Mutating a nanobody against a SPOR domain

The target is a SPOR domain-containing protein from Desulfobacterales: MGNTDRFIPVNYDSGTFTFQVGAFKNKDNAERLVQNLNTKYKNAHISLYDAGQEIFYRVRVGKYTSLQQIMKEESLLAEAGYTDAFIVAE

The starting nanobody is: EVQLQASGGGLVQAGGSLRLSCAASGSILGSYYNAWYRQSPGKERELVAKSFMGVTVYADSVKGRFTISNDAAKNTVDLQMNSLKPEDTAVYYCNAKGFPPDPLPLFAENVWGQGTQVTVSS

Backbone model:
């Protein structure tokens, strides 16, 4: 256990991290954002989320195994206008 | 709803030091990471420092001069600013973003508070 789980519980089960930059009910809107992201970034992809009554198309970008690296990349995404992007484990 | 409040700003001569604190007025559920940003007149808000799980990232312009840390006694995220320069003059904001457990969220909390003015005279 190499974390401070009493203050910041963290799930490392996925082994990699990515950014979520949007979530859409309309697949075409999600695909358009993926195409746009692919012009500047790597590994843009859609992750489906079945909320029971609705399917959401979560748009994600990147694949990182280092917290230091993804935390730096978040700042670059924010400068490019993706200020609400957040880190998720996959 | 969580609100963040940055404090500790003021007027200081170049070469001086200030310590900023970021306190929350509520609780954020789950894990989150903290950042300090600053905004000078006529410029866009820029990252100063970021901290998560003991990992820190700094803007190149502040490395070696600024330190982000948790203050467990006060339950704050602090920014120690040393060797201040006139170009460090800005409104400083603290920010907290959720790190929600996979796979659930459509969104993560992204919380900003009012800033604190830092003015460094030459």
């Amino acid at each position: 256990m190499g974390n401070t789980d009493r203050f910041i519980p963290v799930n490392y089960d996925s082994g990699t991290f990515t950014f979520q930059v949007g979530a859409f009910k309309n697949k075409d809107n999600a695909e358009r954002l993926v195409q746009n992201l692919n012009t500047k970034y790597k590994n843009a992809h859609i992750s489906l989320y079945d909320a029971g009554q609705e399917i959401f198309y979560r748009v994600r970008v990147g694949k990182y195994t280092s917290l230091q690296q993804i935390m730096k990349e978040e700042s670059l995404l924010a400068e490019a206008g993706y200020t609400d992007a957040f880190i998720v484990a996959e | 709803e969580v609100q963040l409040q940055a404090s500790g700003g003021g007027l200081v001569q170049a070469g001086g030091s200030l310590r900023l604190s970021c306190a929350a007025s509520g609780s954020i559920l789950g894990s989150y990471y903290n950042a300090w940003y600053r905004q000078s007149p006529g410029k866009e808000r820029e990252l100063v420092a970021k901290s998560f799980m003991g990992v820190t990232v700094y803007a190149d312009s502040v490395k070696g001069r600024f330190t982000i840390s948790n203050d467990a006694a006060k339950n704050t995220v602090d920014l120690q600013m040393n060797s201040l320069k006139p170009e460090d003059t800005a409104v400083y904001y603290c920010n907290a973003k959720g790190f929600p457990p996979d796979p659930l969220p459509l969104f993560a909390e992204n919380v900003w508070g009012q800033g604190t003015q830092v003015t460094v005279s030459s």

The site has a helical side, with target Leu67, Gln68, Met71 and Glu74, and a sheet side, with target Gln20, Ala23, Tyr49, Phe56, Arg58 and Phe86. The nanobody's CDR2 loop lies on the helix, CDR3 reaches across the sheet, and its Lys50 and Lys97 form salt bridges with target Glu74. Residues are numbered sequentially along each chain, not by an antibody scheme. All structures and binding effects here are computed predictions, and none was measured.

Round 1 changes CDR3 leucine 104, which rests on target Tyr49, to tryptophan. The mutation is predicted to be neutral. Tryptophan meets the same tyrosine, so its larger ring seems to add nothing useful. The starting design remains the current lead.

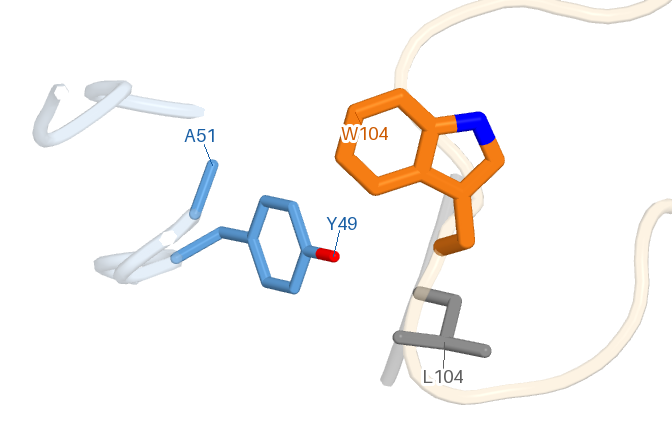
Leucine 104 to tryptophan beside target Tyr49 and Ala51, with the old side chain gray, the new one orange and target residues blue. Throughout, dashed lines are the polar contacts of just the one model drawn; a bond that most other predictions lack is treated as absent in the text.

Round 2 combines phenylalanine 52 to isoleucine and valine 55 to glutamine in CDR2 with proline 100 to arginine in CDR3. Phe52 and Val55 cover target Leu67 and Met71, Val55 also touches Gln68, and Pro100 lies against target Phe86. The modelled interaction gets weaker, and no reliable pose emerges. Disturbing hydrophobic contacts on both sides may be responsible, but no single mutation can be blamed.

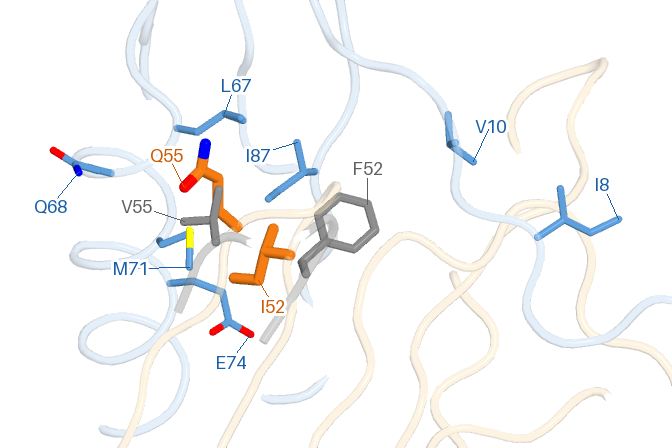
Phenylalanine 52 to isoleucine and valine 55 to glutamine near target Leu67, Gln68 and Met71.

Round 3 takes CDR3 phenylalanine 99, which contacts target Ile87 and Val88, to valine. Predicted binding is about the same, so the mutation is not kept. The nanobody shifts, Val99 meets target Phe86, and nanobody Asp102 loses its salt bridge to target Arg60. Gains and losses may cancel.

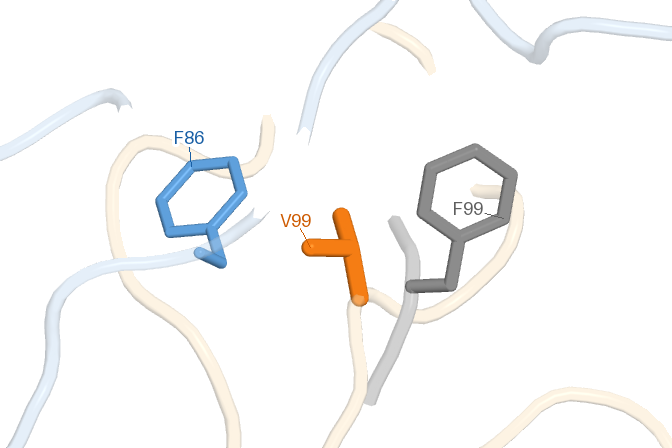
Phenylalanine 99 to valine by target Phe86, with the old binder laid onto the new pose.

Round 4 mutates CDR3 glycine 98, which only grazes target Phe86, to aspartate. The variant scores level with the current lead, which stays. Aspartate merely brushes target Arg6. In the shifted pose, nanobody Lys97 loses its salt bridge while Phe52 reaches target Ile87, perhaps an even trade.

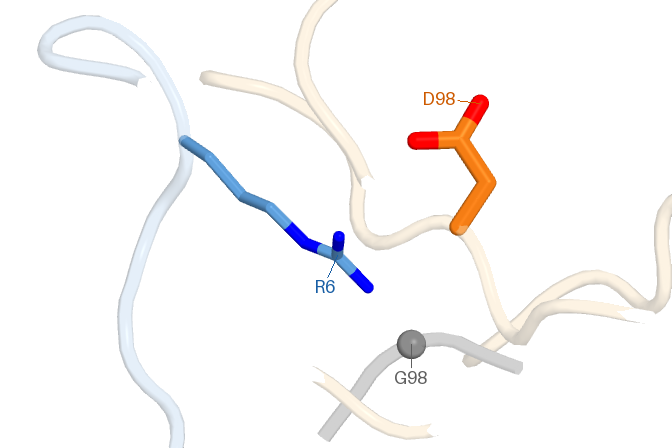
Glycine 98 to aspartate near target Arg6, with the old binder laid onto the new pose.

Round 5 makes three CDR3 mutations: proline 100 to leucine, leucine 104 to glutamine and proline 105 to histidine. The first two positions touch target Phe86 and Tyr49 respectively, while Pro105 skims target Gln20, Arg58 and Phe86. The set is predicted to weaken binding and cannot be placed with confidence. Prolines restrict the backbone, so losing two may loosen the loop.

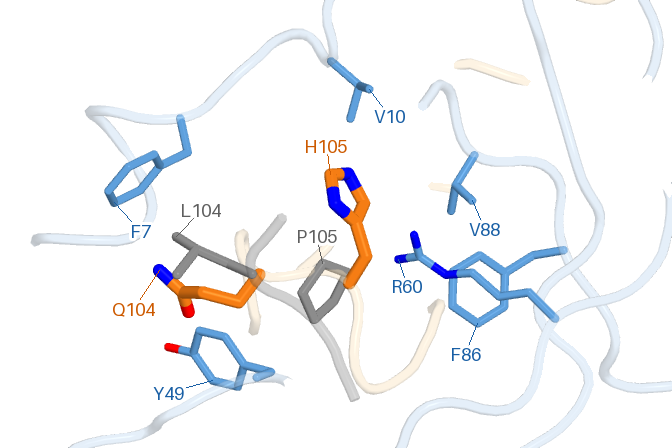
Proline 105 to histidine and leucine 104 to glutamine, with target Tyr49, Arg60 and Phe86.

Round 6 returns to the edge of target Phe86 with glycine 98 to glutamate. This is predicted to be harmless but no help, and is set aside. Glutamate also just grazes the ring, and neither acid tried here appears to find a firm partner.

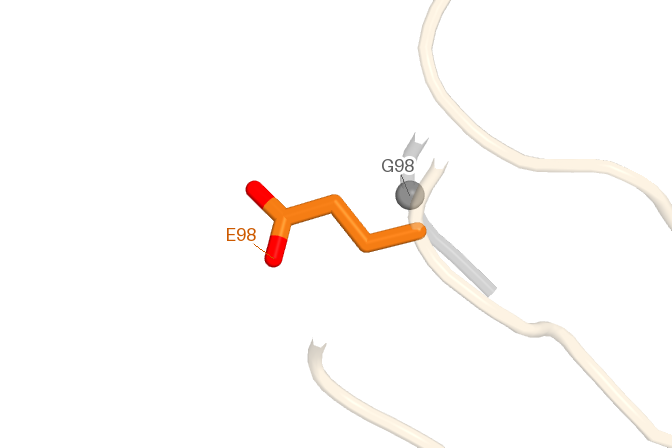
Glycine 98 to glutamate, with no target residue close enough to draw.

Round 7 changes phenylalanine 99 to lysine, leucine 104 to tyrosine and phenylalanine 107 to aspartate. Phe99 sits on target Ile87 and Val88, Leu104 on Tyr49, and Phe107 lightly touches target Phe86. The variant scores below the current lead, with an uncertain pose. Positions 99 and 104 have each tolerated a hydrophobic substitute, so the new charges or the loss of Phe107 are plausible causes.

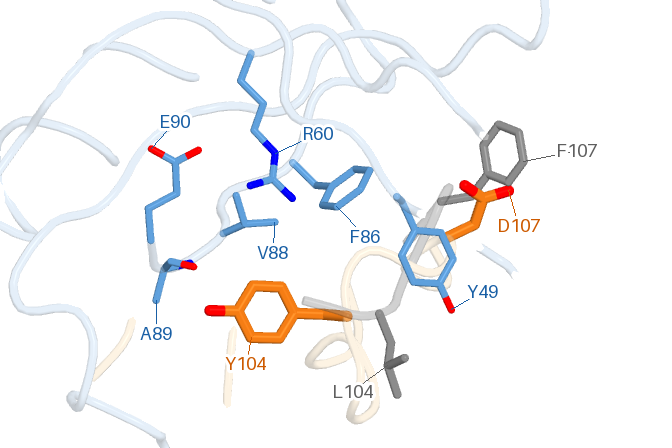
Leucine 104 to tyrosine and phenylalanine 107 to aspartate near target Tyr49 and Phe86, with the variant laid onto the earlier pose.

Round 8 joins lysine 50 to glutamine, valine 55 to histidine and leucine 106 to tryptophan. Lys50 pairs with target Glu74 and hydrogen-bonds to the Met71 backbone, and Val55 lies on the same helix. Leu106 nestles among target Ala23, Tyr49, Phe56 and Arg58, with a backbone hydrogen bond to Gln20. The combination is predicted to be harmful and yields no dependable pose. Glutamine cannot make the salt bridge, and the larger rings may crowd their sites.

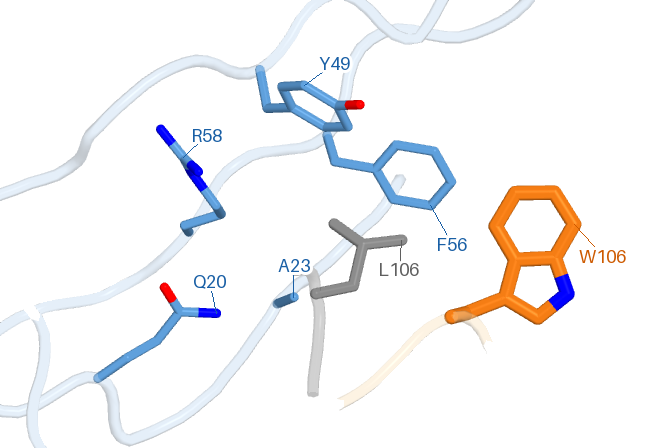
Leucine 106 to tryptophan among target Gln20, Ala23, Tyr49, Phe56 and Arg58, with the variant laid onto the earlier pose.

Round 9 mutates CDR3 proline 103, whose backbone hydrogen-bonds to target Arg58, to tyrosine. This is predicted to strengthen binding, and the variant becomes the current lead. Tyr103 itself makes no lasting contact. Instead the pose moves, bringing nanobody Tyr32 onto target Phe7, Phe52 onto Ile87 and Phe99 onto Phe86, while Tyr33 and Phe99 leave Ile87. The benefit is probably indirect, through a reshaped loop.

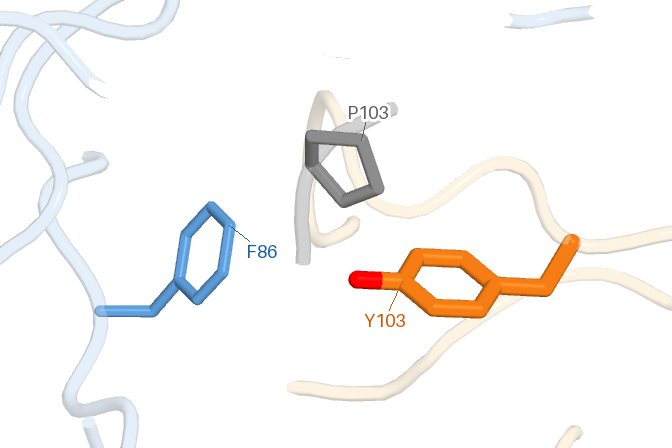
Proline 103 to tyrosine near target Phe86, with the old binder laid onto the new pose.

Round 10 combines glycine 98 to proline, proline 105 to leucine and alanine 108 to glycine. In the current lead, Gly98 has no steady partner, Pro105 touches target Tyr49 and makes a backbone hydrogen bond to Gln20, and Ala108 meets target Phe86. The modelled interaction gets much weaker, and no trustworthy pose is found. All three mutations alter backbone flexibility, which may undo the shape of CDR3.

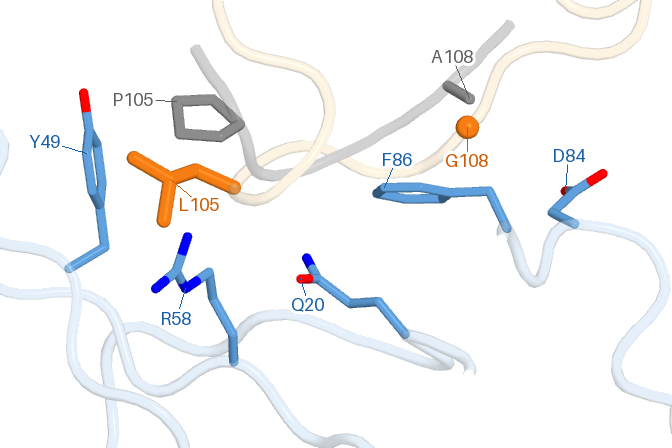
Proline 105 to leucine and alanine 108 to glycine near target Gln20, Tyr49 and Phe86, with the variant laid onto the earlier pose.

Round 11 changes phenylalanine 107, now resting on target Ala23, to leucine. The mutation is predicted to weaken binding greatly, leaving the pose unresolved. Hydrophobicity alone seems insufficient here, and a flat ring may matter.

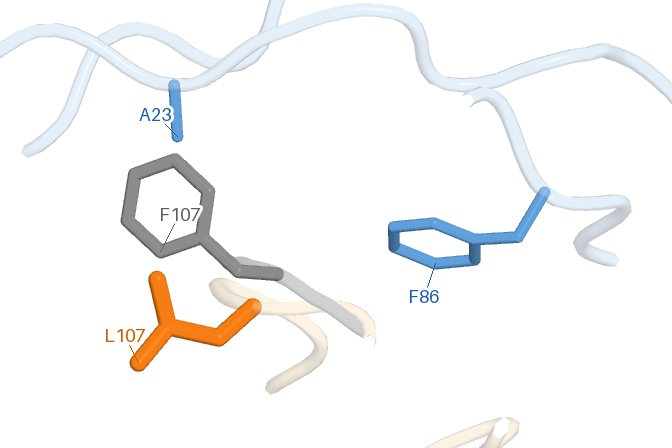
Phenylalanine 107 to leucine with target Ala23 and Phe86.

Round 12 mutates phenylalanine 52, which covers target Leu67, Met71 and Ile87, to tryptophan. The variant scores below the current lead. Tryptophan keeps all three partners, but the nanobody moves and its Tyr32 leaves target Phe7. The extra bulk may disturb an already close fit.

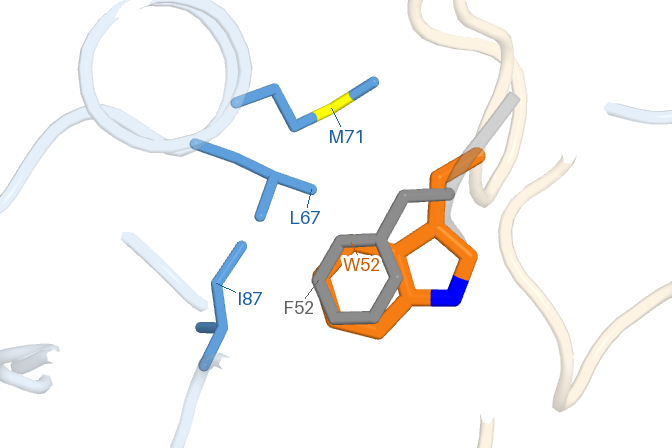
Phenylalanine 52 to tryptophan against target Leu67, Met71 and Ile87.

Round 13 brings together CDR1 glycine 30 to leucine, valine 55 to alanine and phenylalanine 107 to leucine. Gly30 has no stable contact, Val55 touches target Leu67, Gln68 and Met71, and Phe107 touches target Ala23. The set is predicted to be harmful. Leu30 finds no partner, Ala55 loses Gln68, and Leu107 gives up Ala23. The contacts do not explain why this fares less badly than Leu107 alone.

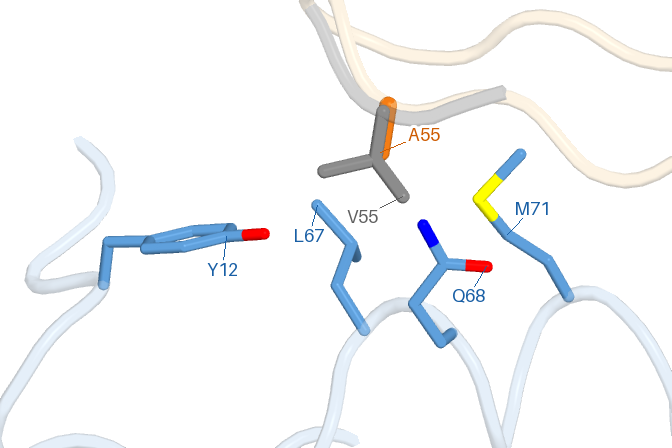
Valine 55 to alanine near target Leu67, Gln68 and Met71.

Round 14 takes alanine 108, against target Phe86, to serine. The modelled interaction weakens. Serine still touches the ring, but the pose shifts, nanobody Phe99 leaves Phe86, and Pro105 loses its hydrogen bond to target Gln20. A hydroxyl probably suits this nonpolar spot less than a plain methyl.

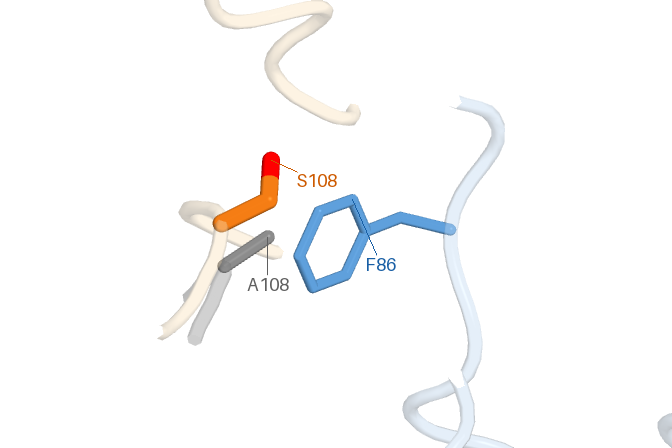
Alanine 108 to serine beside target Phe86.

Round 15 tries phenylalanine 107 to tyrosine at the contact with target Ala23. This is predicted to weaken binding. The pose shifts, and tyrosine loses Ala23 and only brushes target Phe86. A ring is apparently not enough, perhaps because the added hydroxyl does not fit.

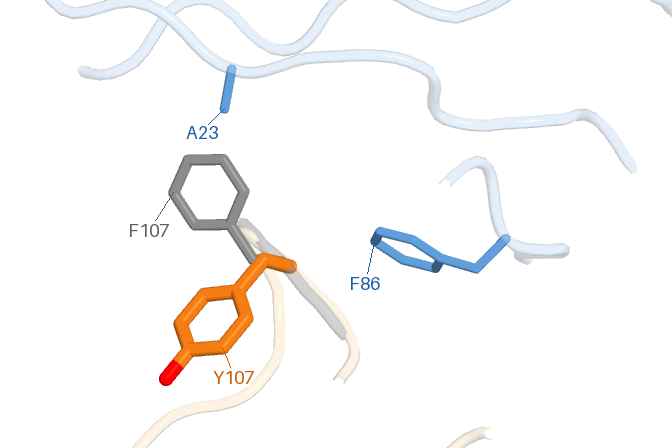
Phenylalanine 107 to tyrosine with target Ala23 and Phe86.

Round 16 combines CDR1 tyrosine 33 to aspartate, CDR2 serine 51 to glutamate and leucine 106 to valine. Tyr33 leans on target Glu74, Ser51 skims Met71, and Leu106 fills its niche on the sheet. Predicted binding hardly changes, and the current lead stays. Asp33 sits near the like charge of Glu74, Glu51 remains peripheral, and Val106 loses target Ala23 and Arg58. New hydrogen bonds from nanobody Lys97 to target Thr83 and Pro105 to Arg58 may compensate.

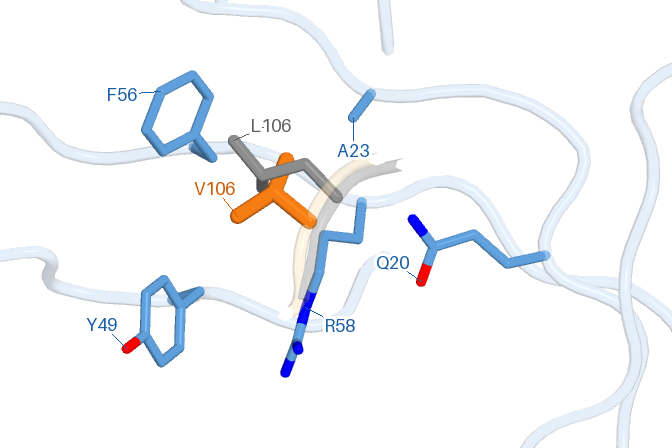
Leucine 106 to valine among target Gln20, Ala23, Tyr49, Phe56 and Arg58.

Round 17 changes phenylalanine 107, over target Ala23, to serine. The variant scores below the current lead. Serine is probably too short to reach Ala23, and nanobody Asn110 also loses a hydrogen bond to target Asp84.

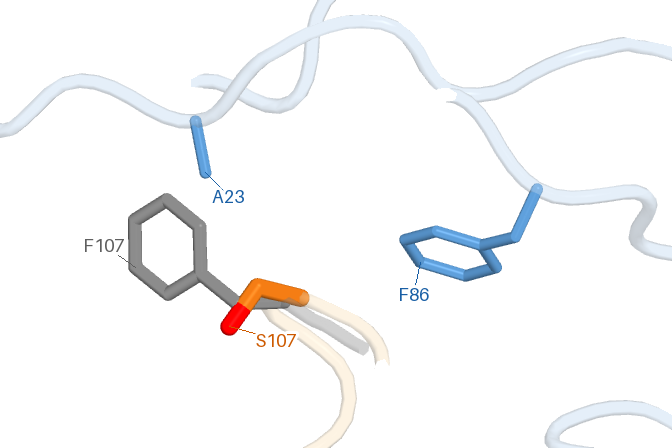
Phenylalanine 107 to serine with target Ala23 and Phe86.

Round 18 mutates tyrosine 33, which lies against target Glu74, to leucine. The modelled interaction gets stronger, and this becomes the current lead. Leucine touches target Met71 as well as Glu74. Nanobody Lys50 gains a hydrogen bond to target Ser75 and Lys97 one to the Thr83 backbone, although Tyr32 leaves target Phe7. A compact nonpolar side chain may let the helix settle closer.

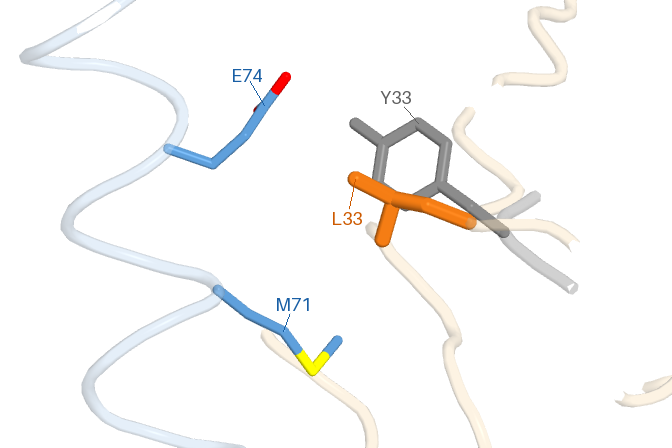
Tyrosine 33 to leucine beside target Met71 and Glu74.

Round 19 combines CDR2 methionine 53 to alanine, phenylalanine 99 to valine and phenylalanine 107 to histidine. Met53 touches target Phe7 and Tyr12, Phe99 touches Phe86, and Phe107 touches Ala23. The set is predicted to strengthen binding and is carried forward. Ala53 only grazes target Tyr12 and Leu67, Val99 keeps Phe86, and His107 keeps Ala23, perhaps because its ring is flat and compact. The credit cannot be divided, and Val99 alone was neutral in the starting design.

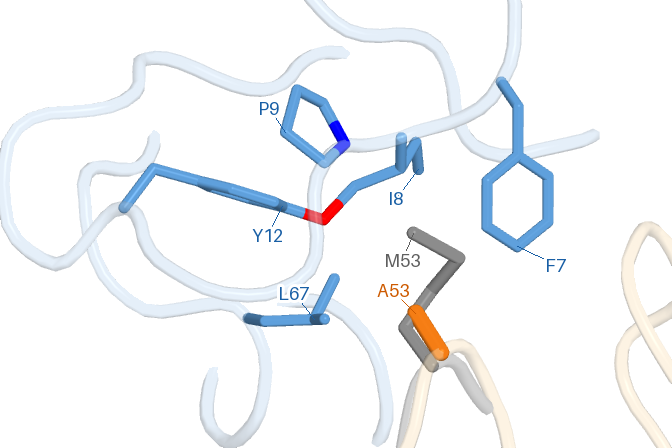
Methionine 53 to alanine near target Phe7, Tyr12 and Leu67.

The best design carries Leu33, Ala53, Val99, Tyr103 and His107. It is predicted to bind far better than the start, with moderate confidence in the modelled interface. Its sequence is: EVQLQASGGGLVQAGGSLRLSCAASGSILGSYLNAWYRQSPGKERELVAKSFAGVTVYADSVKGRFTISNDAAKNTVDLQMNSLKPEDTAVYYCNAKGVPPDYLPLHAENVWGQGTQVTVSS

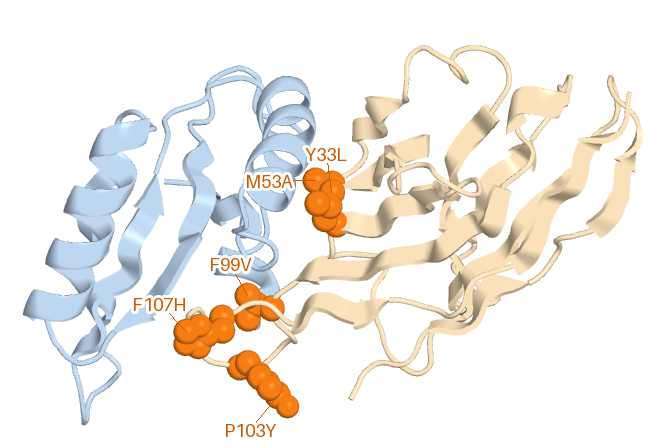
The final complex, with the target pale blue, the binder pale orange and side chains that differ from the start as orange spheres.

On the helical side, the predictions favor nonpolar cover for target Leu67 and Met71, supplied by nanobody Phe52 and Val55, with Leu33 and Val57 adding to Met71. Target Glu74 is met by nanobody Lys50 and Lys97, though neither was mutated alone. On the sheet, they favor hydrophobic residues at nanobody positions 104 to 106 for target Tyr49 and Phe56, backbone hydrogen bonds to Gln20, and alanine at 108 against Phe86, beside valine or phenylalanine at 99. Position 107 does best with phenylalanine or, in combination, histidine over target Ala23, and tyrosine at 103 seems to help through loop shape.

The predictions argue against tryptophan at nanobody position 52, serine at 108, and leucine, tyrosine or serine at 107. They also disfavor the combinations that replace Pro100 or Pro105. Extra bulk at 104 and an acid at 98 bring no expected gain.